# Side-chain replacements in a minibinder against an antirepressor protein

The target is the antirepressor protein ant N-terminal domain-containing protein from Bacteroidota.

Target sequence: MKNSSFNAKEIAKVNNVAIMASNDPRQLVPIKPICDALGIDAKAQRNRIDRDEILNSTGVIMTSVAADGKEREMYCIPLRYVFGWLFSIDTNRVDEEARPSVIKYKMQCYDVLYDHFSSYASFVNQKQKRQAEDWARIQILKKEFHEAKNKLAKATKQMNMTVDYSFEQWKANGKQLILDFDD

Starting binder sequence: SLVMELLVLVVFFDITYHERKVDPKNKKKYSRRIKELQRQGMEIVEKMSPEQLIEVLPFFIKMAAQ

Backbone model:
């Protein structure tokens, strides 16, 4: 029976590296697996965390016992501060020639994250698109209504002219209904 | 949403780190801005549930690798 006091679970896997967090409310995360996944030096990062204005004093040394009985130390920080640490990592390592492609890739990944974890935002986007389509259709119908209203007004005016056309006018026009409309 | 606020901050981090790299004459200004963004990001993270943090973590690690 391997017995260790480090009671943890895998919370993620990135580049085939398991990321662990302790089960207690602090949710302590060893930084070395994350550093391995990022290709950065864990010792350098521990020093940066210890000196950081926001992150200092968050580090905790956890000990686990390997199968050979040797104790291994792990520098950990609480899960919430992992995000603070990740914010502090300057990741712009690409050549300037590649930077537009990296930016495009990151924007696509942000869209995926947005859609995956923000169902409300997806709903709002779909709703806004439908609202724009409905508005456009309403404008078309308003135009058609206005045109129909004008045609009715014109026909009503023409009928009134016919109604007012007198017997005397009819006789004077050679017994023909001759009506002129100003179009 | 908290996820949307966090995504916006990550974009500002990327832009500000790039500005610092290409405009070293103003390094102090950009470094100060990065510190402020870190504080804002921690405020957002403090409001997120543990389940939300676990769900977004692998994405943020992958984005940091770029």
């Amino acid at each position: 029976m391997k017995n260790s006091s480090f009671n943890a679970k895998e919370i993620a896997k990135v580049n085939n590296v398991a990321i662990m967090a302790s089960n207690d409310p602090r949710q302590l995360v060893p930084i070395k697996p994350i550093c391995d996944a990022l290709g950065i030096d864990a010792k350098a990062q521990r020093n940066r965390i210890d000196r950081d204005e926001i992150l200092n004093s968050t580090g905790v040394i956890m000990t686990s016992v390997a199968a050979d009985g040797k104790e291994r130390e792990m520098y950990c920080i609480p899960l919430r501060y992992v995000f603070g640490w990740l914010f502090s990592i300057d990741t712009n390592r690409v050549d300037e020639e590649a930077r537009p492609s990296v930016i495009k890739y990151k924007m696509q990944c942000y869209d995926v994250l947005y859609d995956h974890f923000s169902s409300y935002a997806s709903f709002v986007n779909q709703k806004q698109k439908r609202q724009a389509e409905d508005w456009a259709r309403i404008q078309i119908l308003k135009k058609e209504f206005h045109e129909a209203k004008n045609k009715l007004a014109k026909a009503t005016k023409q009928m009134n002219m016919t109604v007012d056309y007198s017997f005397e006018q009819w006789k004077a026009n050679g017994k023909q209904l001759i009506l002129d409309f100003d179009d | 949403s908290l996820v949307m606020e966090l995504l916006v901050l990550v974009v500002f981090f990327d832009i500000t780190y790039h500005e610092r790299k290409v405009d070293p004459k103003n390094k102090k200004k950009y470094s100060r801005r990065i510190k402020e963004l870190q504080r804002q990001g921690m405020e957002i993270v403090e409001k997120m549930s543990p389940e939300q943090l676990i769900e977004v973590l692998p994405f943020f690690i992958k984005m940091a690798a770029q």

All structures and changes in binding described here are computed, not measured.

## The binder's helices and the target's nonpolar surface

The first trial makes the replacements P50V and A64V in the binder's third helix. Of the starting design and this variant, the variant is predicted to be much the better binder. Pro50 only grazes target Gln27 and Arg80, whereas Val50 rests against Gln27. Ala64 scarcely reaches the target, whereas Val64 meets its Leu38 and Ile89, plausibly filling a nonpolar gap. Neither replacement can be credited alone, and both are carried forward.

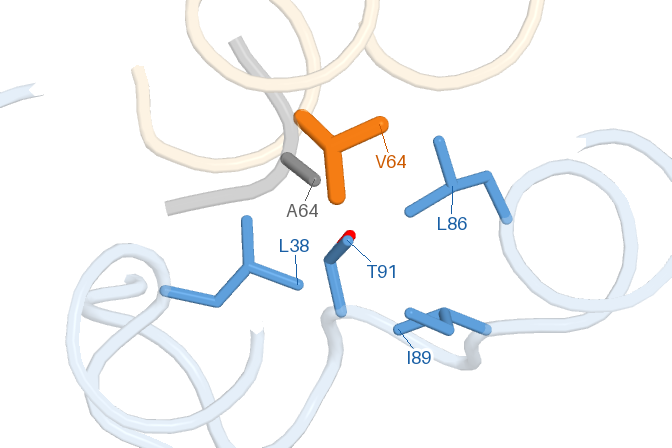
A64V, with the old side chain in gray, the new in orange, and target Leu38, Leu86, Ile89 and Thr91 in blue. In every panel, a dashed line is a polar contact in that particular model; the text counts only contacts that most of the models share.

For L7F, V8S and I15Y, all in the first helix, the model expects binding to fall far below that of the best design so far. Phe7 keeps the leucine's contact with target Phe117 but loses His116, and Ser8 gives up a marginal contact with target Leu113. Ile15 lies against target Lys106 and Cys109, while Tyr15 finds no lasting partner. The binder shifts, perhaps because the larger rings fit poorly.

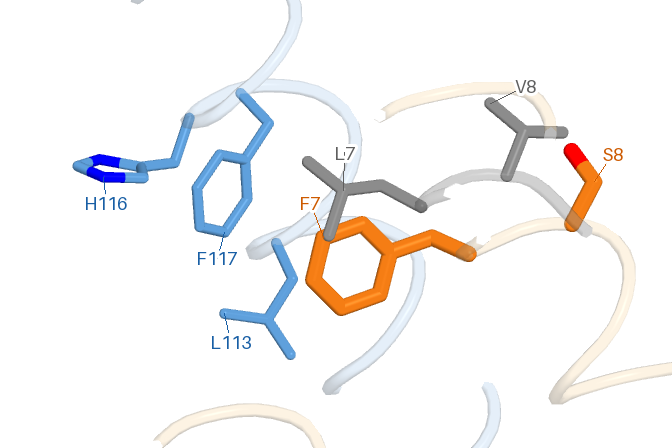
L7F and V8S beside target Leu113, His116 and Phe117.

With Q38F, P58V and Q66V installed, the design is predicted to be a far inferior binder. It cannot be placed reliably, so only the old contacts offer clues. Gln38, in the second helix, hydrogen-bonds to the backbone of target Phe87, which a phenylalanine side chain cannot do. Pro58 sits against target Ala12, and the terminal Gln66 only brushes target Arg99.

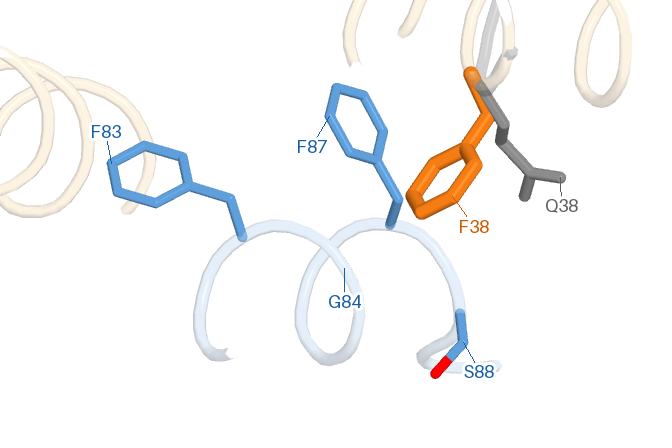
Q38F, overlaid on the earlier pose, near target Phe83, Gly84, Phe87 and Ser88.

The binder carrying F12E and F13L roughly matches the best design so far in predicted binding. Glu12 exchanges a glancing contact with target Tyr110 for a salt bridge to Lys106, and Leu13 lies against target Phe87 as the phenylalanine does. The added charge pair brings no net benefit in this combination, and neither replacement is kept.

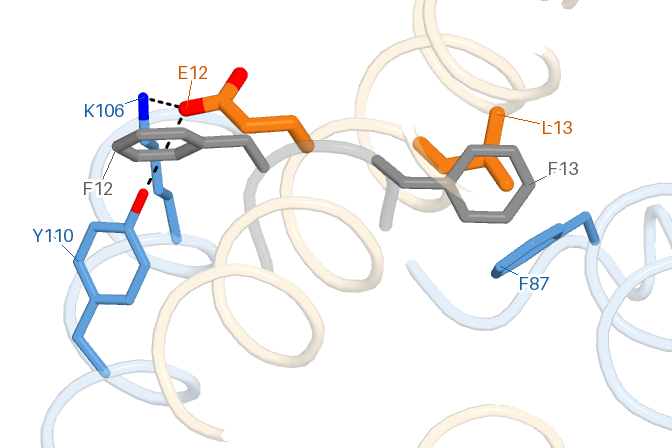
F13L and F12E with target Phe87, Lys106 and Tyr110.

With L7A, F13L and F60V in place, predicted binding rises. All three side chains shrink but remain nonpolar. Ala7 retains target Phe117 while losing His116, Leu13 retains target Phe87, and Val60 retains target Phe83 and Leu86 while losing Phe87. Binder Leu6 and Val45 now reach target Phe87, and binder Val3 reaches target Phe117, suggesting that reduced bulk lets neighbors settle onto these rings. All three replacements are carried forward.

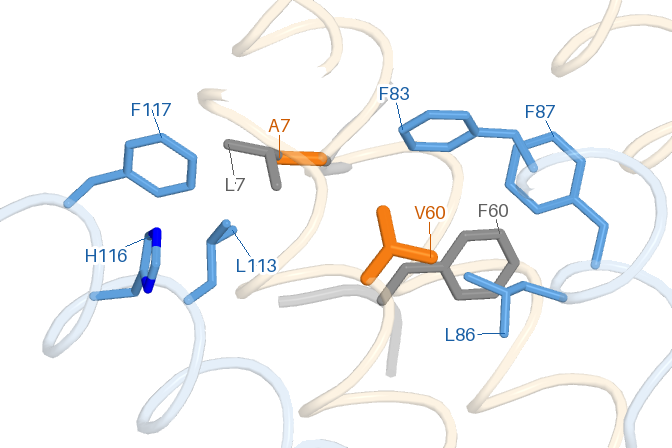
F60V and L7A among target Phe83, Leu86, Phe87, His116 and Phe117.

## The first helix and the target's loop

Against the best design so far, D14Q, H18F and M63V are predicted to leave binding about unchanged. Position 14 trades a hydrogen bond with target Tyr105 for one with the Ile89 backbone. Phe18 forfeits the histidine's hydrogen bonds to target Asn92 and the Pro100 backbone, but still lies against Pro100, Val102 and Tyr105 and adds Arg99. Val63 largely withdraws from target Cys109 and Val112. Gains and losses may cancel, and the set is not adopted.

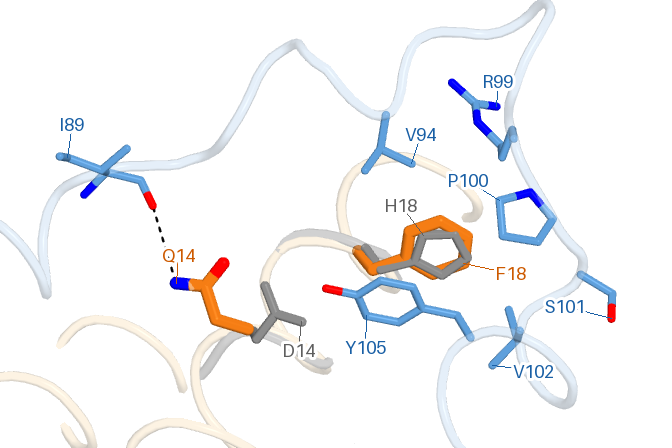
H18F and D14Q with target Ile89, Arg99, Pro100, Val102 and Tyr105.

Between the best design so far and the variant with V3Y, Y17F and E46S, the model favors the former. Tyr3 adds target Tyr120 to the existing contact with Phe117, and position 46 stays at the fringe of target Arg80. Phe17 spreads over target Ser88, Ile89 and Asp90 but lacks the hydroxyl that bonds Tyr17 to the target's Phe87 backbone. That loss may outweigh the added packing, although the trial does not isolate it.

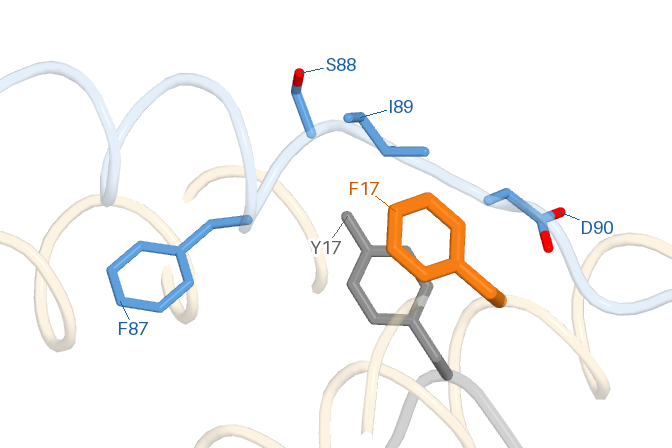
Y17F beside target Phe87, Ser88, Ile89 and Asp90.

For H18E, G41L and P58V, binding is expected to fall sharply, and no dependable pose emerges. Glu18 puts a charge where the histidine ring lies against target Pro100, Val102 and Tyr105. Leu41 adds bulk close to target Phe87, and Val58 again replaces the proline on target Ala12. Any of these could be responsible.

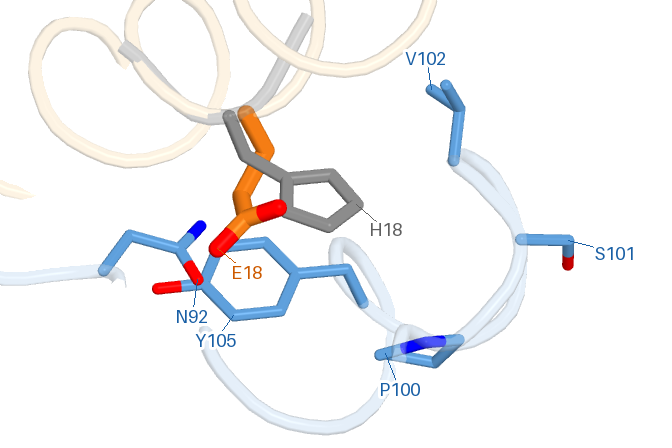
H18E, overlaid on the earlier pose, with target Asn92, Pro100, Val102 and Tyr105.

## Around target Phe83, Phe87 and the strands

With V10S and I61G installed, the model predicts a much inferior binder and cannot settle on its placement. Val10 ordinarily covers part of target Phe87, and Ile61 fits against target Val14 and Ile34. A small polar serine and a glycine with no side chain would probably leave both hydrophobic patches poorly covered.

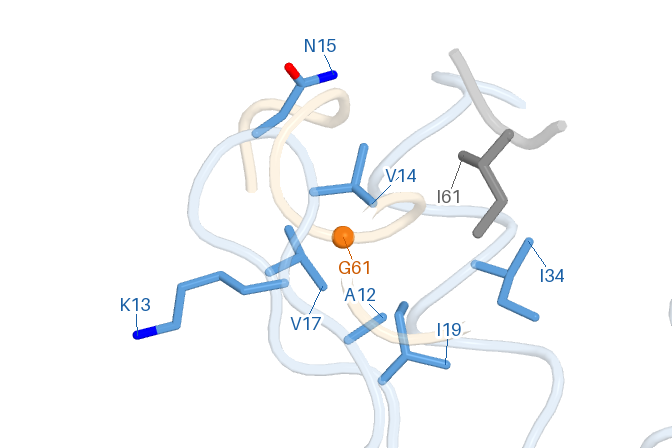
I61G, overlaid on the earlier pose, near target Val14, Ile19 and Ile34.

The binder carrying L13F, V45M and V56Y greatly underperforms the best design so far in predicted binding. The original residues converge from all three helices: Leu13 on target Phe87, Val45 on target Arg80, Phe83 and Phe87, and Val56 on target Phe83. Enlarging them together may overcrowd this cluster, though there is no trustworthy pose to confirm it.

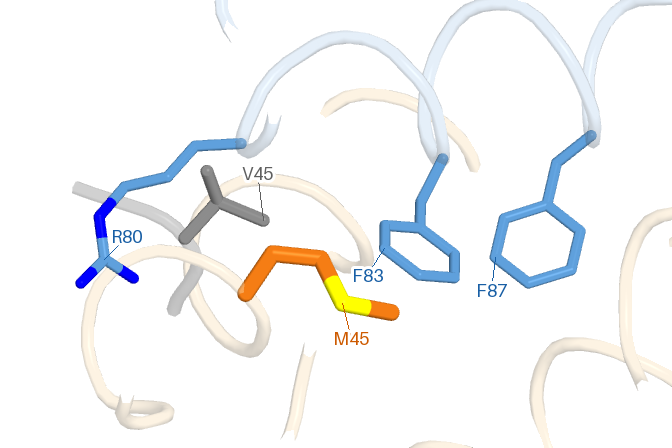
V45M with target Arg80, Phe83 and Phe87.

With L13F, L57M and A65V in place, computed binding falls steeply. Phe13 still meets target Phe87, Met57 adds target Leu79 and Val82 to the leucine's Ile11 and Phe83, and Val65 closes on target Leu38. These contacts do not explain the decline. The cost may lie elsewhere, since binder Val10 leaves target Phe87 and binder Lys21 loses its salt bridge to target Asp90.

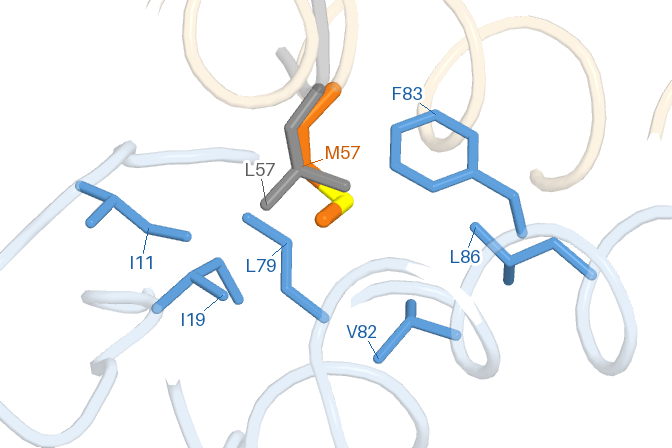
L57M among target Ile11, Leu79, Val82 and Phe83.

Against the best design so far, I54V and P58Y are predicted to give a far poorer binder, whose position on the target is uncertain. Ile54 and Pro58 sit on adjacent residues of a target strand, Ile11 and Ala12. Every variant that replaces Pro58 fares badly, which suggests that its compact ring suits this site, but each also carries other replacements.

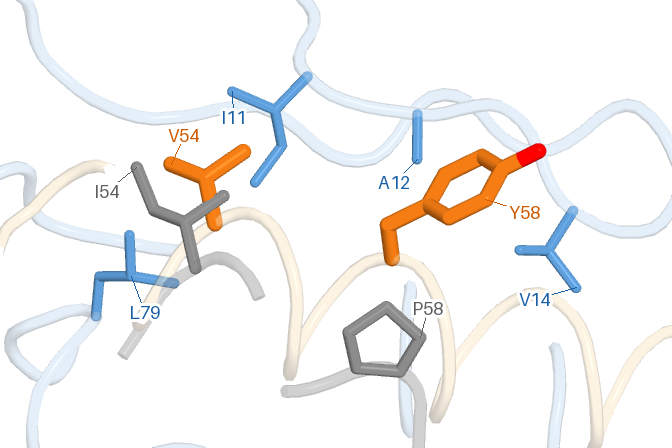
I54V and P58Y beside target Ile11, Ala12, Val14 and Leu79.

## The contact faces of the first and third helices

Of the best design so far and the variant with L6I and I15P, the former is by far the better predicted binder. Leu6 contacts target Phe83 and Phe87, but Ile6 lands on target Leu113 and Phe117 as the binder moves. Position 15 leaves target Lys106, Cys109 and Tyr110 for Val94. Proline cannot donate a helical backbone hydrogen bond, so it may distort the first helix here.

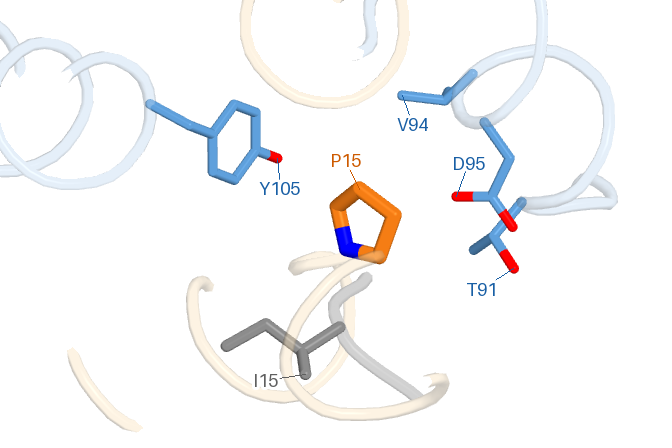
I15P, with the earlier binder overlaid on the variant's pose, near target Thr91, Val94, Asp95 and Tyr105.

For D14G and K21W, the model expects binding to rise. Gly14 gives up the aspartate's hydrogen bond to target Tyr105. Trp21 loses the lysine's salt bridge to target Asp90 and its hydrogen bond to the Asn92 backbone, but lies against both Asn92 and Arg99. A broad ring on this loop may repay the lost polar contacts, or removing the charge at position 14 may help. Both replacements are carried forward.

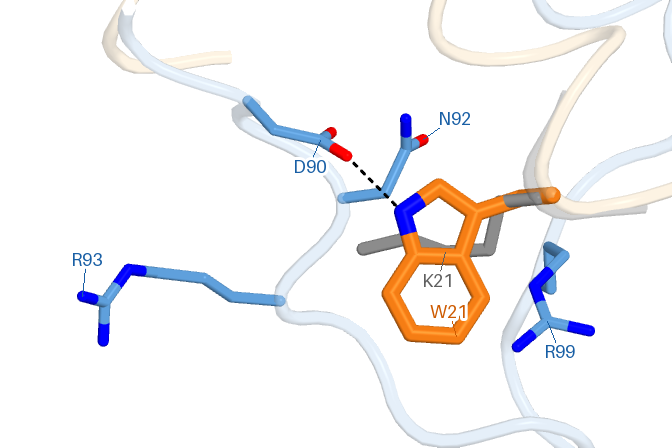
K21W with target Asp90, Asn92, Arg93 and Arg99.

With A7S, L13F and F59D installed, the design is expected to be a far weaker binder. The pose changes, and none of the new residues holds a stable contact. Ala7 on target Phe117 and Leu13 on target Phe87 are lost, as is Phe59 across target Val112, Leu113, His116 and Phe117. A carboxylate facing that largely nonpolar patch is a likely contributor.

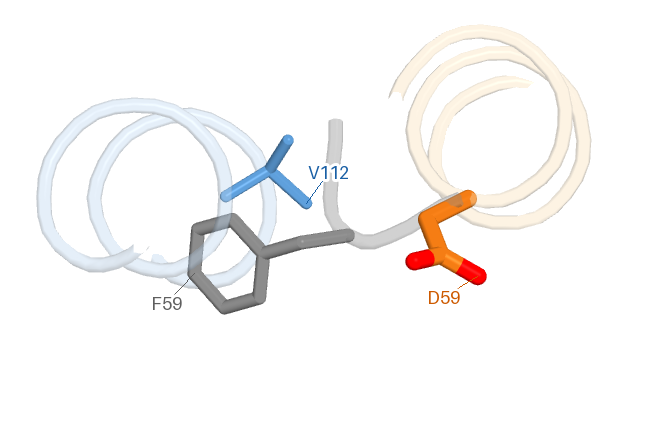
F59D, with the earlier binder overlaid on the variant's pose, near target Val112.

The binder carrying W21H and M48E falls far short of the best design so far in modelled binding, and its placement is unresolved. Histidine offers less surface than tryptophan to target Asn92 and Arg99. Met48, in a binder loop, hydrogen-bonds to target Arg80 through its backbone. Glutamate could do the same, so that contact alone does not account for the result.

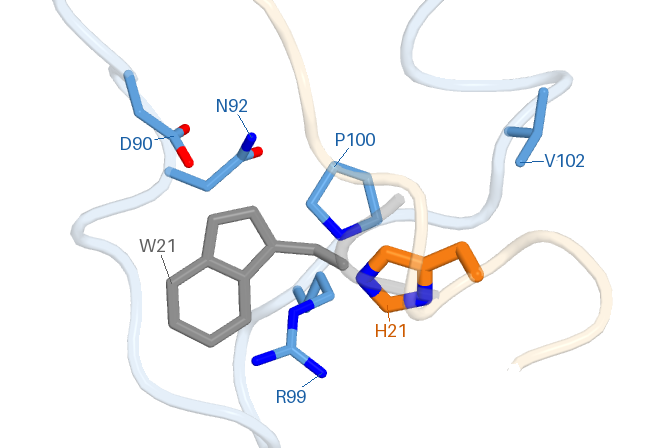
W21H, overlaid on the earlier pose, with target Asp90, Asn92 and Arg99.

With F59H and V64Y in place, predicted binding falls. Tyr64 keeps target Leu86 and Ile89, exchanges Leu38 for Thr91, and adds a hydrogen bond to the Leu86 backbone. The more polar His59, however, only skims target His116. Losing the broad packing of Phe59 probably costs more than the new bond returns, and neither replacement is kept.

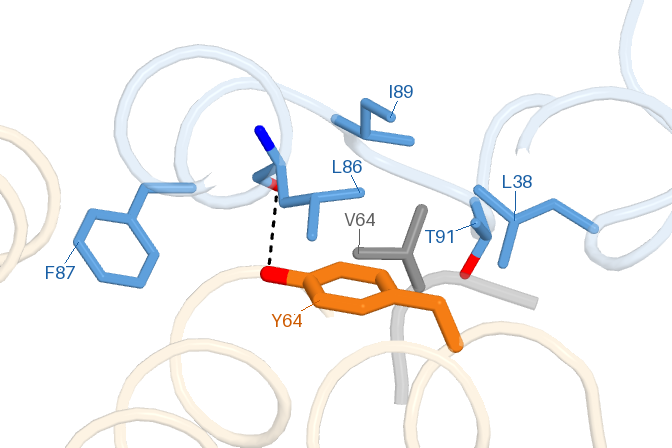
V64Y among target Leu38, Leu86, Ile89 and Thr91.

## The interface as a whole

The best design overall carries L7A, F13L, D14G, K21W, P50V, F60V and A64V. Its interface is modelled with confidence, and it is predicted to bind far better than the starting design.

Final binder sequence: SLVMELAVLVVFLGITYHERWVDPKNKKKYSRRIKELQRQGMEIVEKMSVEQLIEVLPFVIKMVAQ

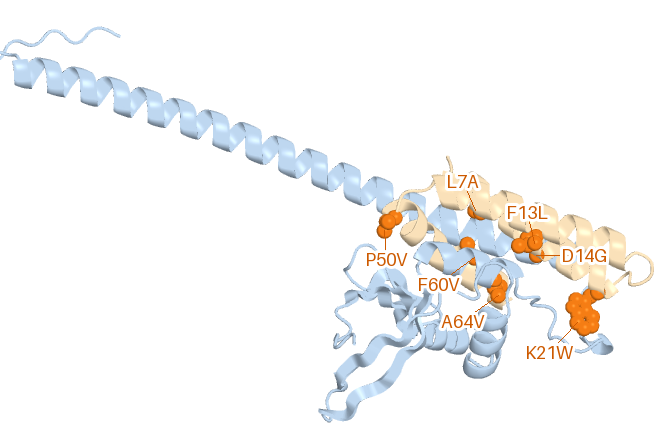
The final complex, with the target in pale blue, the binder in pale orange and side chains that differ from the start as orange spheres.

The predictions favor a hydrophobic center of moderately sized side chains, with binder Leu6, Val10, Leu13, Met42, Val45, Leu53, Val56, Leu57 and Val60 surrounding target Phe83 and Phe87. Binder Ile54, Pro58 and Ile61 cover the target's strand residues, and Val64 meets target Leu38, Leu86 and Ile89. Along the target helix bearing Phe117, the favored binder has a nonpolar ring at position 59, a small alanine at 7 and an isoleucine at 15.

At the target's loop, the predictions favor rings at binder positions 17, 18 and 21, with binder Tyr17 and Gln38 hydrogen-bonding to the target's Phe87 backbone. They disfavor polar or charged residues on the hydrophobic patches, added bulk at the center, proline in the middle of the first helix and removal of the binder's Pro58. An extra salt bridge or hydrogen bond does not ensure better predicted binding. Because every trial changes several residues, these preferences apply most securely in combination.